# An antibody Fv against Richelia ferredoxin

The target is ferredoxin from Richelia: MSNINFINEKKEVVAATGANLRQKAIENGVGIYKIFGKMMNCSGCGQCGTCAVEILDGIENLSSPTEAENRLLRKKPANFRLACQTLVNGSVDVVTKP

The starting Fv is: VH: QVQLLESGAELARPGASVKLSCKASGYSFTYYEMQWVRQRPGQGLEWIGAIDPENGDARYSQKFKGKATLTADTSSSTASMQLSSLASEDSAVYYCARGYTLLKYWGQGTSVTVSS VL: DIQMTQSPSSLSASLGGKVTITCKANQDINKRIAWYQHKPGKGPRLLIYYADYLNSGISSRFSGSGSGRDYSFSISNLEPEDAATYYCLQYYDLPWTFGGGTKLEIK

Co-folded model of the target and the binder:
């Protein structure tokens, strides 16, 4: 079991190993999109970058970055991930809407 | 559990160089930058620089360019800082800390004393 | 470079009391501020990050608040072990910069 800590929301979510970060955020009422991203996102397909999050701790507990992440986050620090592309395999501290 | 173990105290003469080490354990060494901070006697904390152990890229505070050189050895999970052309103002306690943005885990500090 | 003005530089307080320390940034740092406890001979200990998020394993006697440029850190129900120097650190933009520190003595 993995503990996803949404820092902005002060919410801890328990998730099974391999859980999708975007899905767990949505299921638990954690907003991951800014206003325009809510209207113009790709529904988690990895094409738009609107689900970006910052990882403060626990990067080693996440799935490897995807090719979409490498492309869309190329100008961001290495601790940025796309929630729709990220599987959680252990505890992680996440900042939404960075 | 994450631990950063720094090398022992250094005594050096002016003009010499020293190499400080920081051995990491309890996490995947290449997943985080290693950062370095110093505290001179009676003063606050100063950021020196950071190294990405995955590719060896280092960034430095402008004040420490030419003074500090950061390296990382992934086979031993050890980050190192070489301080060159030592002067009395380089006497300080030097800390390593893990993180890209958040410095959550810190070493115990290494004392460097520069005296003639 | 972002400057962090930390106040006060020192203070003395009684057991069981409460103290508050402030840091003001010279620009908006969007809650990218951490608070550390530092005792001689040890590495700094992370207490609070993201302005008000308590680090795992840290007593709830420690708290933080603030936004924009203005941030506060408090310790309630002071204990002898709280005697230390406390620092804020901004991690919004490089170079990372610390406040000047606050030395807390417990009388």
């Amino acid at each position: 079991m993995s503990n996803i800590n949404f820092i902005n929301e002060k919410k801890e979510v328990v998730a099974a190993t391999g859980a999708n970060l975007r899905q767990k955020a949505i299921e638990n009422g954690v907003g991951i999109y800014k206003i325009f991203g809510k209207m113009m996102n790709c529904s988690g397909c990895g094409q738009c970058g609107t689900c970006a999050v910052e990882i403060l701790d626990g990067i080693e507990n996440l799935s490897s970055p995807t090719e979409a992440e490498n492309r869309l986050l190329r100008k961001k620090p290495a601790n940025f991930r796309l929630a729709c592309q990220t599987l959680v395999n252990g505890s992680v501290d996440v900042v939404t809407k960075p | 559990q994450v631990q950063l173990l720094e090398s022992g105290a250094e005594l050096a003469r002016p003009g010499a160089s020293v190499k400080l080490s920081c051995k990491a354990s309890g996490y995947s060494f290449t997943y985080y930058e290693m950062q370095w901070v110093r505290q001179r006697p009676g003063q606050g904390l100063e950021w020196i620089g950071a190294i990405d152990p995955e590719n060896g890229d280092a960034r430095y505070s402008q004040k420490f360019k030419g003074k500090a050189t950061l390296t990382a050895d992934t086979s031993s999970s050890t980050a190192s800082m070489q301080l060159s052309s030592l002067a009395s103002e380089d006497s300080a306690v030097y800390y390593c800390a893990r993180g890209y943005t958040l410095l959550k885990y810190w070493g115990q500090g290494t004392s460097v004393t520069v005296s003639s | 470079d972002i400057q962090m003005t930390q106040s006060p530089s020192s203070l003395s307080a009684s057991l069981g009391g409460k103290v508050t320390i402030t840091c003001k940034a010279n620009q908006d740092i969007n809650k990218r501020i951490a608070w550390y406890q530092h005792k001689p001979g040890k590495g700094p200990r992370l207490l609070i990050y993201y302005a008000d998020y308590l680090n795992s394993g840290i007593s709830s006697r420690f708290s933080g608040s603030g936004s924009g440029r203005d941030y506060s850190f408090s310790i309630s129900n002071l204990e002898p072990e709280d005697a230390a120097t406390y620092y804020c650190l901004q991690y919004y933009d490089l170079p990372w910069t610390f406040g000047g520190g606050t030395k807390l003595e417990i009388k």

The site combines the target's acidic E54, D57, E60 and D93 with its hydrophobic I7, L56, I59 and V95. VH covers the stretch from D57 to E60 and reaches N79, while VL lies over I7, N8, K10 and the neighbouring strands.

Numbering is sequential along each chain, and binder residues carry the prefix VH or VL. All complexes here are modelled, and the binding outcomes are predictions drawn from them, not measurements. Each variant is compared with its parent, the best design so far.

## CDR-H1 and CDR-L2

What VH Y31->F and VL Y50->A do to predicted binding is leave it about as it is. Phenylalanine packs against target I59 and E60 just as tyrosine does. Alanine gives up the ring's packing against target I7, N8 and V95 and its hydrogen bond to N8, and the salt bridge from VL R32 to target E54 also disappears. New contacts, including a hydrogen bond from VH Y105 to target D57, may compensate.

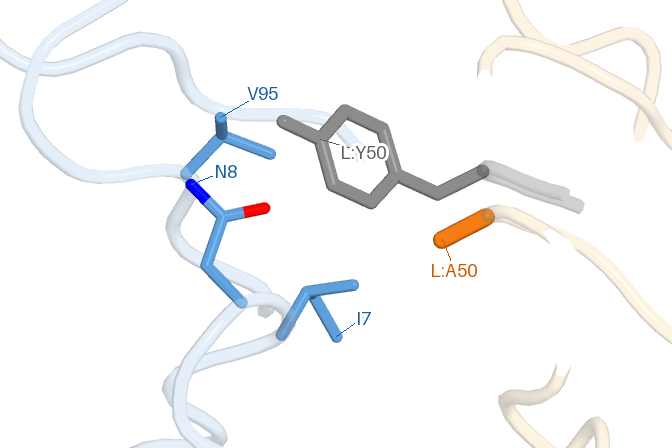
VL Y50->A beside target I7, N8 and V95, with the old side chain gray, the new one orange and target residues blue. Here and below, any dashes link polar atoms that lie close in one sampled model; only those that persist from model to model count as bonds in the text.

The binder with VH S28->G and VH E33->D roughly matches the parent in predicted binding. Glycine loses only a glancing contact with target E60, and neither acid at VH 33 steadily touches the target.

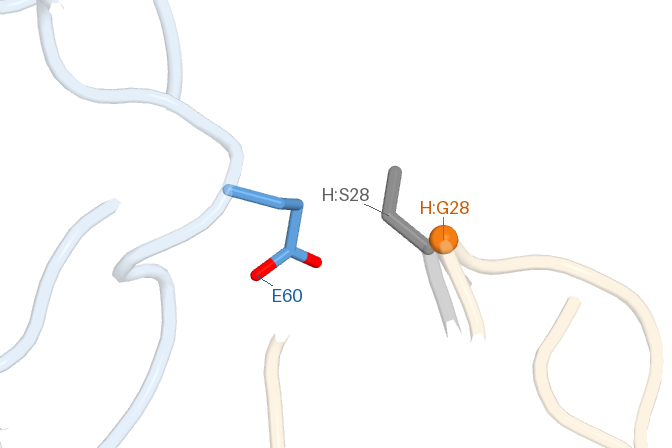
VH S28->G beside target E60.

## The acidic residues and the I59 patch

Grafting VH R98->H and VL R32->E onto the parent is predicted to loosen its grip greatly. The arginines pair with target D57 and E54, respectively, whereas the variant has no reliable bound arrangement. Histidine is shorter and mostly neutral, and glutamate brings negative charge toward an acid, so either could be responsible.

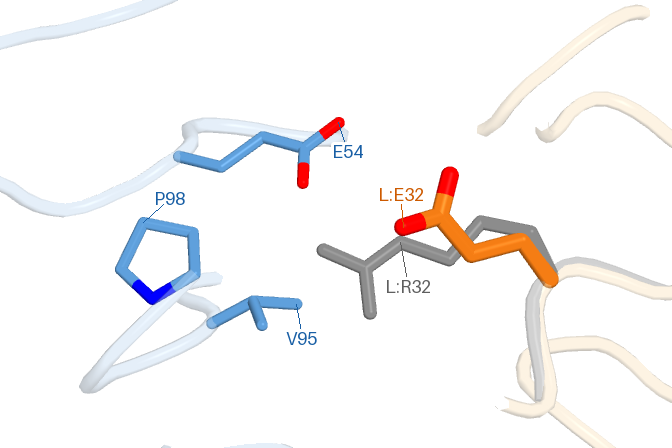
VL R32->E, laid onto the parent's pose, with target E54, V95 and P98.

With VH Y100->A and VH T101->P, affinity is estimated to be far lower than the parent's. The tyrosine rests against target I59, A78 and N79, and the threonine grazes E54, L56 and N79. The variant cannot be placed with confidence, perhaps because alanine removes packing surface or proline distorts CDR-H3.

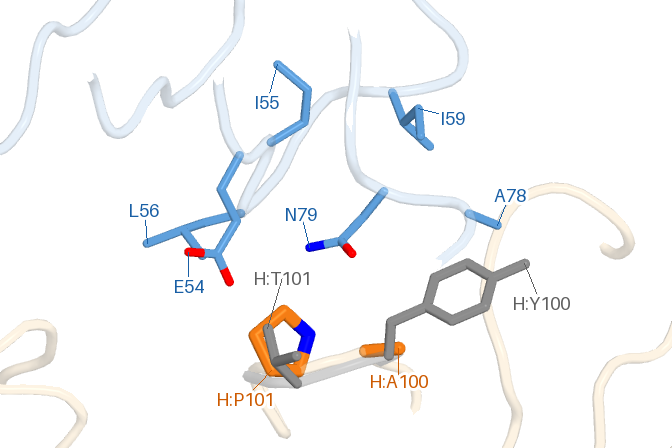
VH Y100->A and VH T101->P near target L56, I59, A78 and N79.

The predicted effect of VH S28->A and VH Y32->W is to weaken binding sharply. VH S28 only brushes the target, but VH Y32 packs against target I59 and E60 and hydrogen-bonds to D57, E60 and the backbone of G58 and I59. No dependable complex emerges. Tryptophan, larger and lacking the hydroxyl, is the likelier cause, though it is not tested alone.

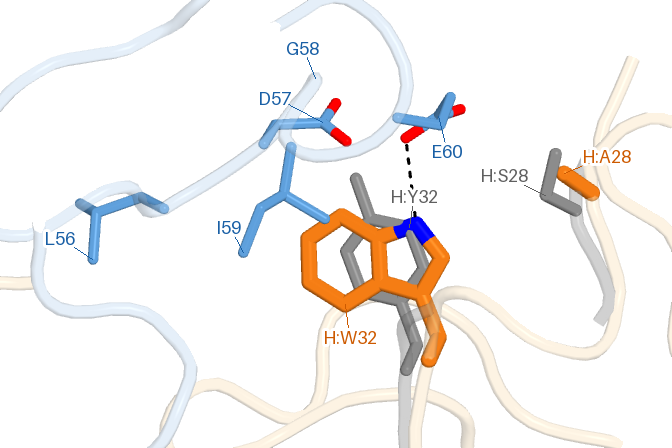
VH Y32->W and VH S28->A beside target L56 through E60.

The binder with VH K104->R and VL R32->V is predicted to underperform the parent badly, and its position on the target is uncertain. The original residues form salt bridges to target D57 and E54, respectively. Valine removes a complementary charge, while arginine keeps one in a bulkier group that may fit less well.

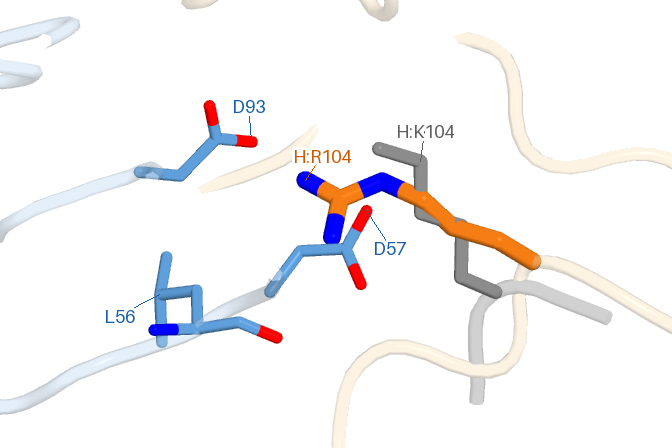
VH K104->R, laid onto the parent's pose, with target L56, D57 and D93.

## The VH loops and their VL neighbours

Grafting VH Y27->F, VH S28->G, VH Y100->I and VL Y91->F onto the parent improves its predicted grip. Isoleucine keeps the packing against target I59 and N79, though not A78. VL F91 now grazes target L56, and VH 27 and 28 still only brush target E60. A branched aliphatic side chain may suit the I59 patch, but no single substitution can be credited. All four pass into the new parent.

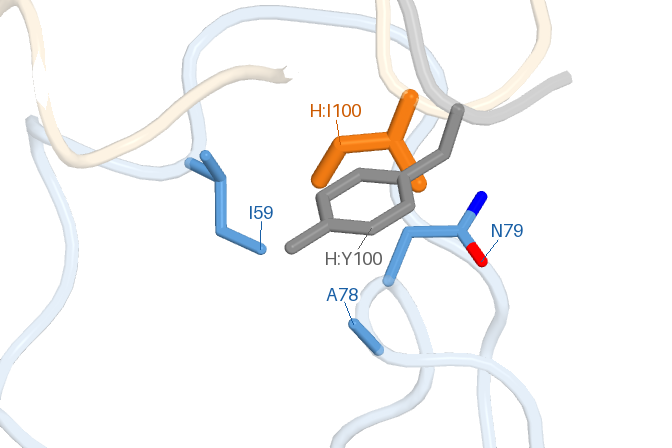
VH Y100->I with target I59, A78 and N79.

The affinity of the variant with VH Y31->F and VH A58->T is estimated to be close to the parent's. The ring still lies against target I59 and E60, suggesting that its hydroxyl is dispensable. VH 58 makes no steady contact in either form.

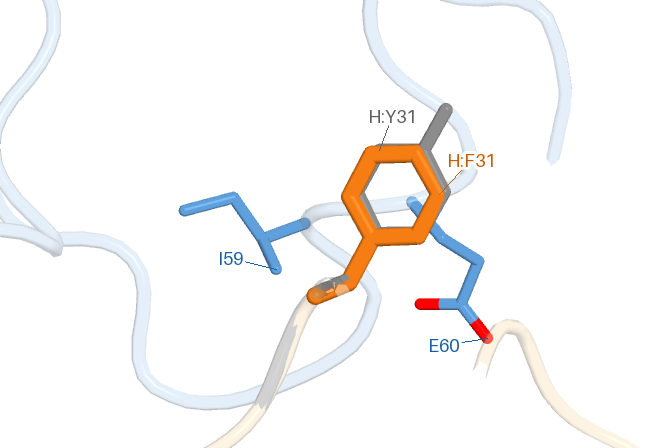
VH Y31->F beside target I59 and E60.

What VH Y32->K, VL K31->T, VL Y49->N and VL Y50->T do to predicted binding is weaken it severely, leaving no trustworthy pose. Besides the hydrogen-bonding VH Y32, the variant loses VL Y49, which covers target L56 and bonds to D93, and VL Y50, which spans target I7, N8, L56 and V95. VL K31 merely grazes target N8. Removing so much aromatic surface probably undermines both chains' hold.

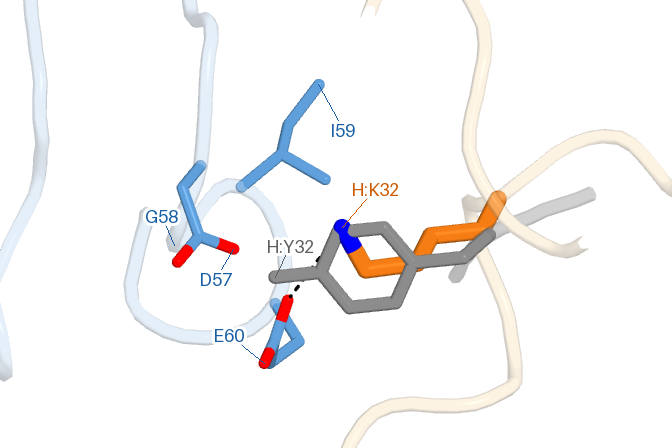
VH Y32->K beside target D57, G58, I59 and E60.

The binder with VH F27->Y, VH Y31->F, VH E54->D and VL W96->Y is expected to bind about as well as the parent. VH 27 still skims target E60, and VH F31 keeps its packing with E60 but not I59. The other two positions have no lasting contact before or after.

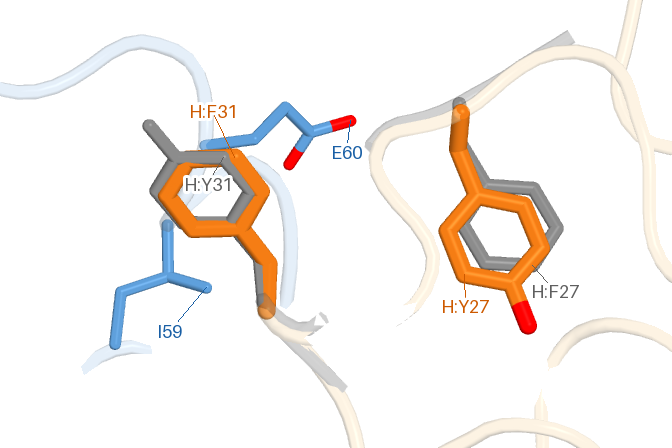
VH Y31->F and VH F27->Y near target I59 and E60.

Grafting VH Y31->F and VL Y92->E onto the parent leaves its modelled grip essentially unchanged. Packing against target I59 and E60 persists. The added acid is presumably tolerated because VL 92 does not engage the target.

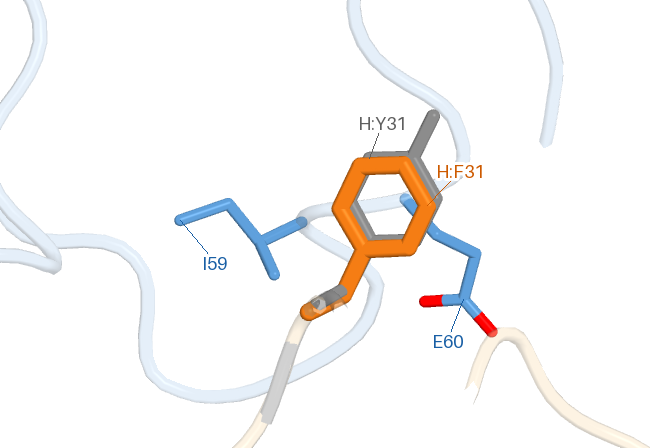
VH Y31->F with target I59 and E60.

With VH Y31->I and VH Y105->I, estimated affinity stays near the parent's. Isoleucine takes over the contact with target I59 and E60, so VH 31 apparently needs no ring. VH 105 loses its light touch on target D57 and VH K104 its salt bridge to target D93, while VH I100 gains packing against target A78.

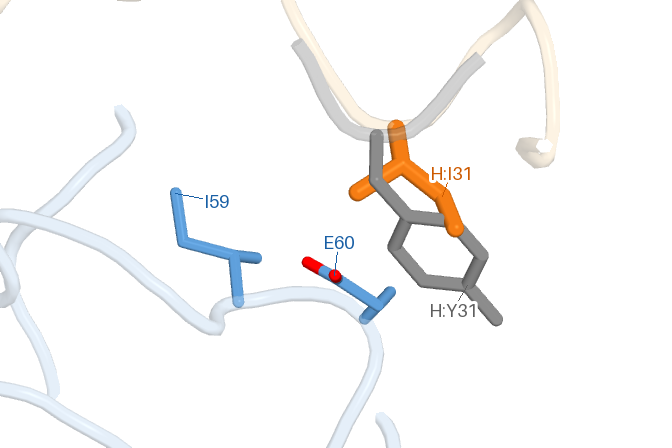
VH Y31->I beside target I59 and E60.

## The VL face over I7 and L56

The predicted effect of VH I100->G, VH Y105->I, VL Y49->L and VL Y50->W is much weaker binding, with no well-defined complex. Glycine has no side chain to offer target I59 and N79, leucine cannot reproduce the hydrogen bond to target D93, and tryptophan may crowd target I7 and N8. VH Y105->I, tolerated in the previous variant, is the least likely cause.

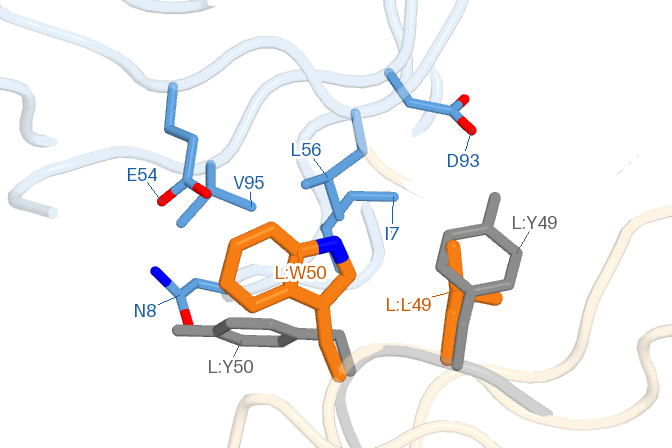
VL Y50->W and VL Y49->L, laid onto the parent's pose, near target I7, N8, L56 and D93.

The binder with VH F27->L, VH L102->F, VL R32->D and VL Y53->F is predicted to fall far short of the parent, and its placement is unresolved. In the parent, the two VH residues touch the target only lightly, VL Y53 lies against target I7 and K10, and VL R32 pairs with target E54. Charge repulsion from the aspartate is a plausible contributor.

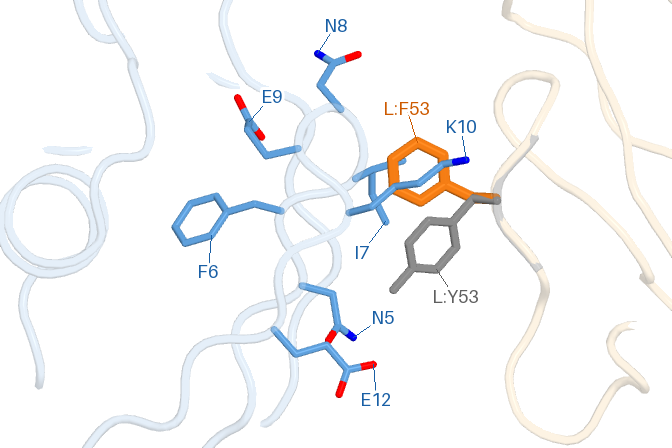
VL Y53->F, laid onto the parent's pose, near target N5, I7, N8 and K10.

## CDR-H1 and CDR-L3

Grafting VH Y31->R and VL Y53->M onto the parent leaves its predicted grip much the same. Arginine trades packing for hydrogen bonds to the backbone of target I59 and L62, but approaches the like charge of target R81. Methionine keeps target I7 and loses K10. VH Y32 loses its bonds to target D57 and G58, and VH R98 its bridge to D57, so gains and losses may cancel.

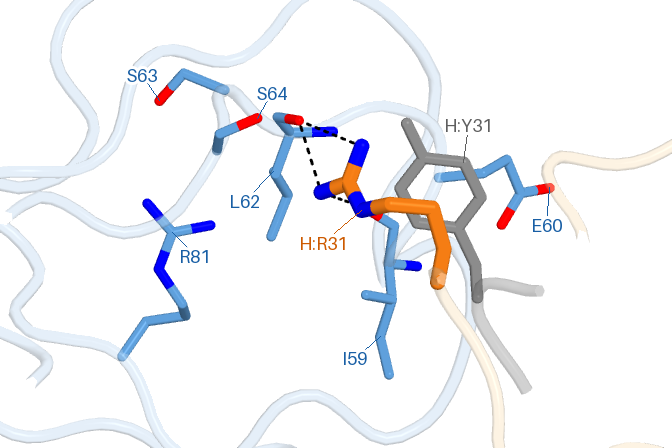
VH Y31->R among target I59, E60, L62 and R81.

The affinity of the variant with VH F27->Y and VH E33->D is estimated to be similar to the parent's. Either ring at VH 27 just brushes target E60, and VH 33 remains without a steady partner on the target.

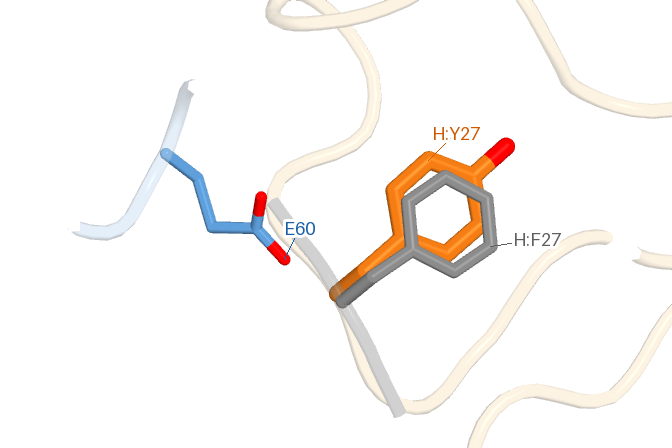
VH F27->Y beside target E60.

What VH Y31->F and VH E33->D do to predicted binding is strengthen it. VH F31 packs against target E60 but no longer I59, and VH 33 still makes no steady contact. The backbone of VH G28 gains a hydrogen bond to target E60, while VH Y32 loses one to target D57. Each substitution has appeared in neutral variants, and the contacts do not clearly explain the gain, although CDR-H1 may settle differently. Both are carried forward.

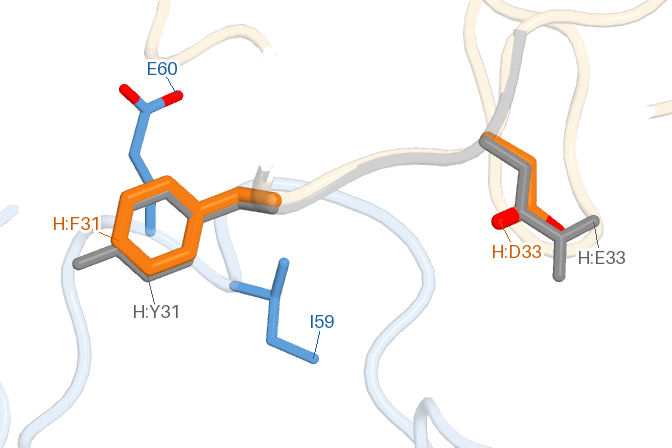
VH Y31->F and VH E33->D with target I59 and E60.

The binder with VL L94->E and VL W96->H is predicted to outbind this new parent. Neither position steadily contacts the target before or after, but VL D52 gains a backbone hydrogen bond with target K10. The effect is presumably indirect, and its cause is unclear. Both substitutions are kept.

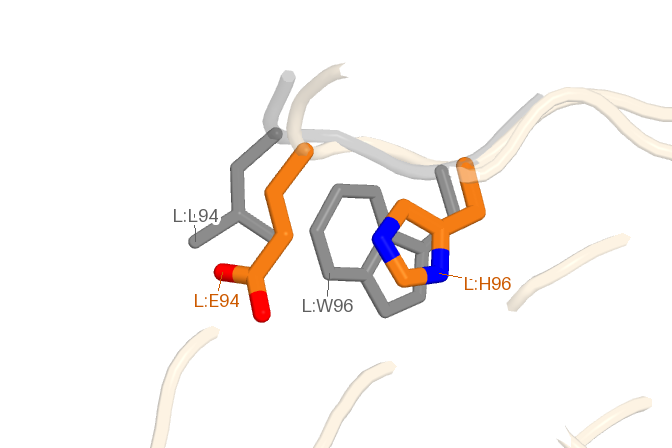
VL L94->E and VL W96->H, with no target residue close enough to draw.

## The whole interface

That last variant is the best overall, with far better predicted binding than the starting Fv: VH: QVQLLESGAELARPGASVKLSCKASGFGFTFYDMQWVRQRPGQGLEWIGAIDPENGDARYSQKFKGKATLTADTSSSTASMQLSSLASEDSAVYYCARGITLLKYWGQGTSVTVSS VL: DIQMTQSPSSLSASLGGKVTITCKANQDINKRIAWYQHKPGKGPRLLIYYADYLNSGISSRFSGSGSGRDYSFSISNLEPEDAATYYCLQFYDEPHTFGGGTKLEIK

It carries Y27->F, S28->G, Y31->F, E33->D and Y100->I in VH, and Y91->F, L94->E and W96->H in VL.

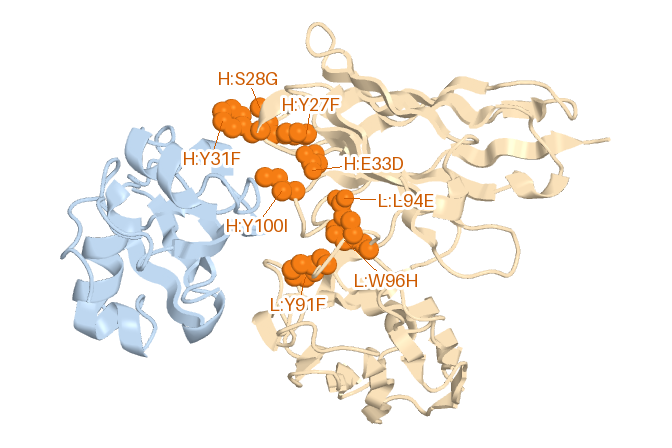
The final complex, with the target pale blue, the binder pale orange and side chains that differ from the start as orange spheres.

The predictions favor positive side chains facing the target's acids: VH R98 and VH K104 at D57, the lysine also reaching D93, and VL R32 at E54. Individual bridges can lapse without evident cost, yet every variant replacing one of these residues fares far worse, always alongside other substitutions. Conversely, the acidic VL D52 complements target K10.

Over the hydrophobic patches, they favor tyrosines that both pack and hydrogen-bond, at VH 32 and VL 49, and a substantial nonpolar side chain such as isoleucine at VH 100. VL Y50 and VL Y53 cover target I7 but appear more replaceable, and VH 31 accepts varied chemistry. The changes to avoid, as far as combined substitutions reveal, are an acid or valine at VL 32, tryptophan or lysine at VH 32, loss of the VL 49 tyrosine, and alanine or glycine at VH 100.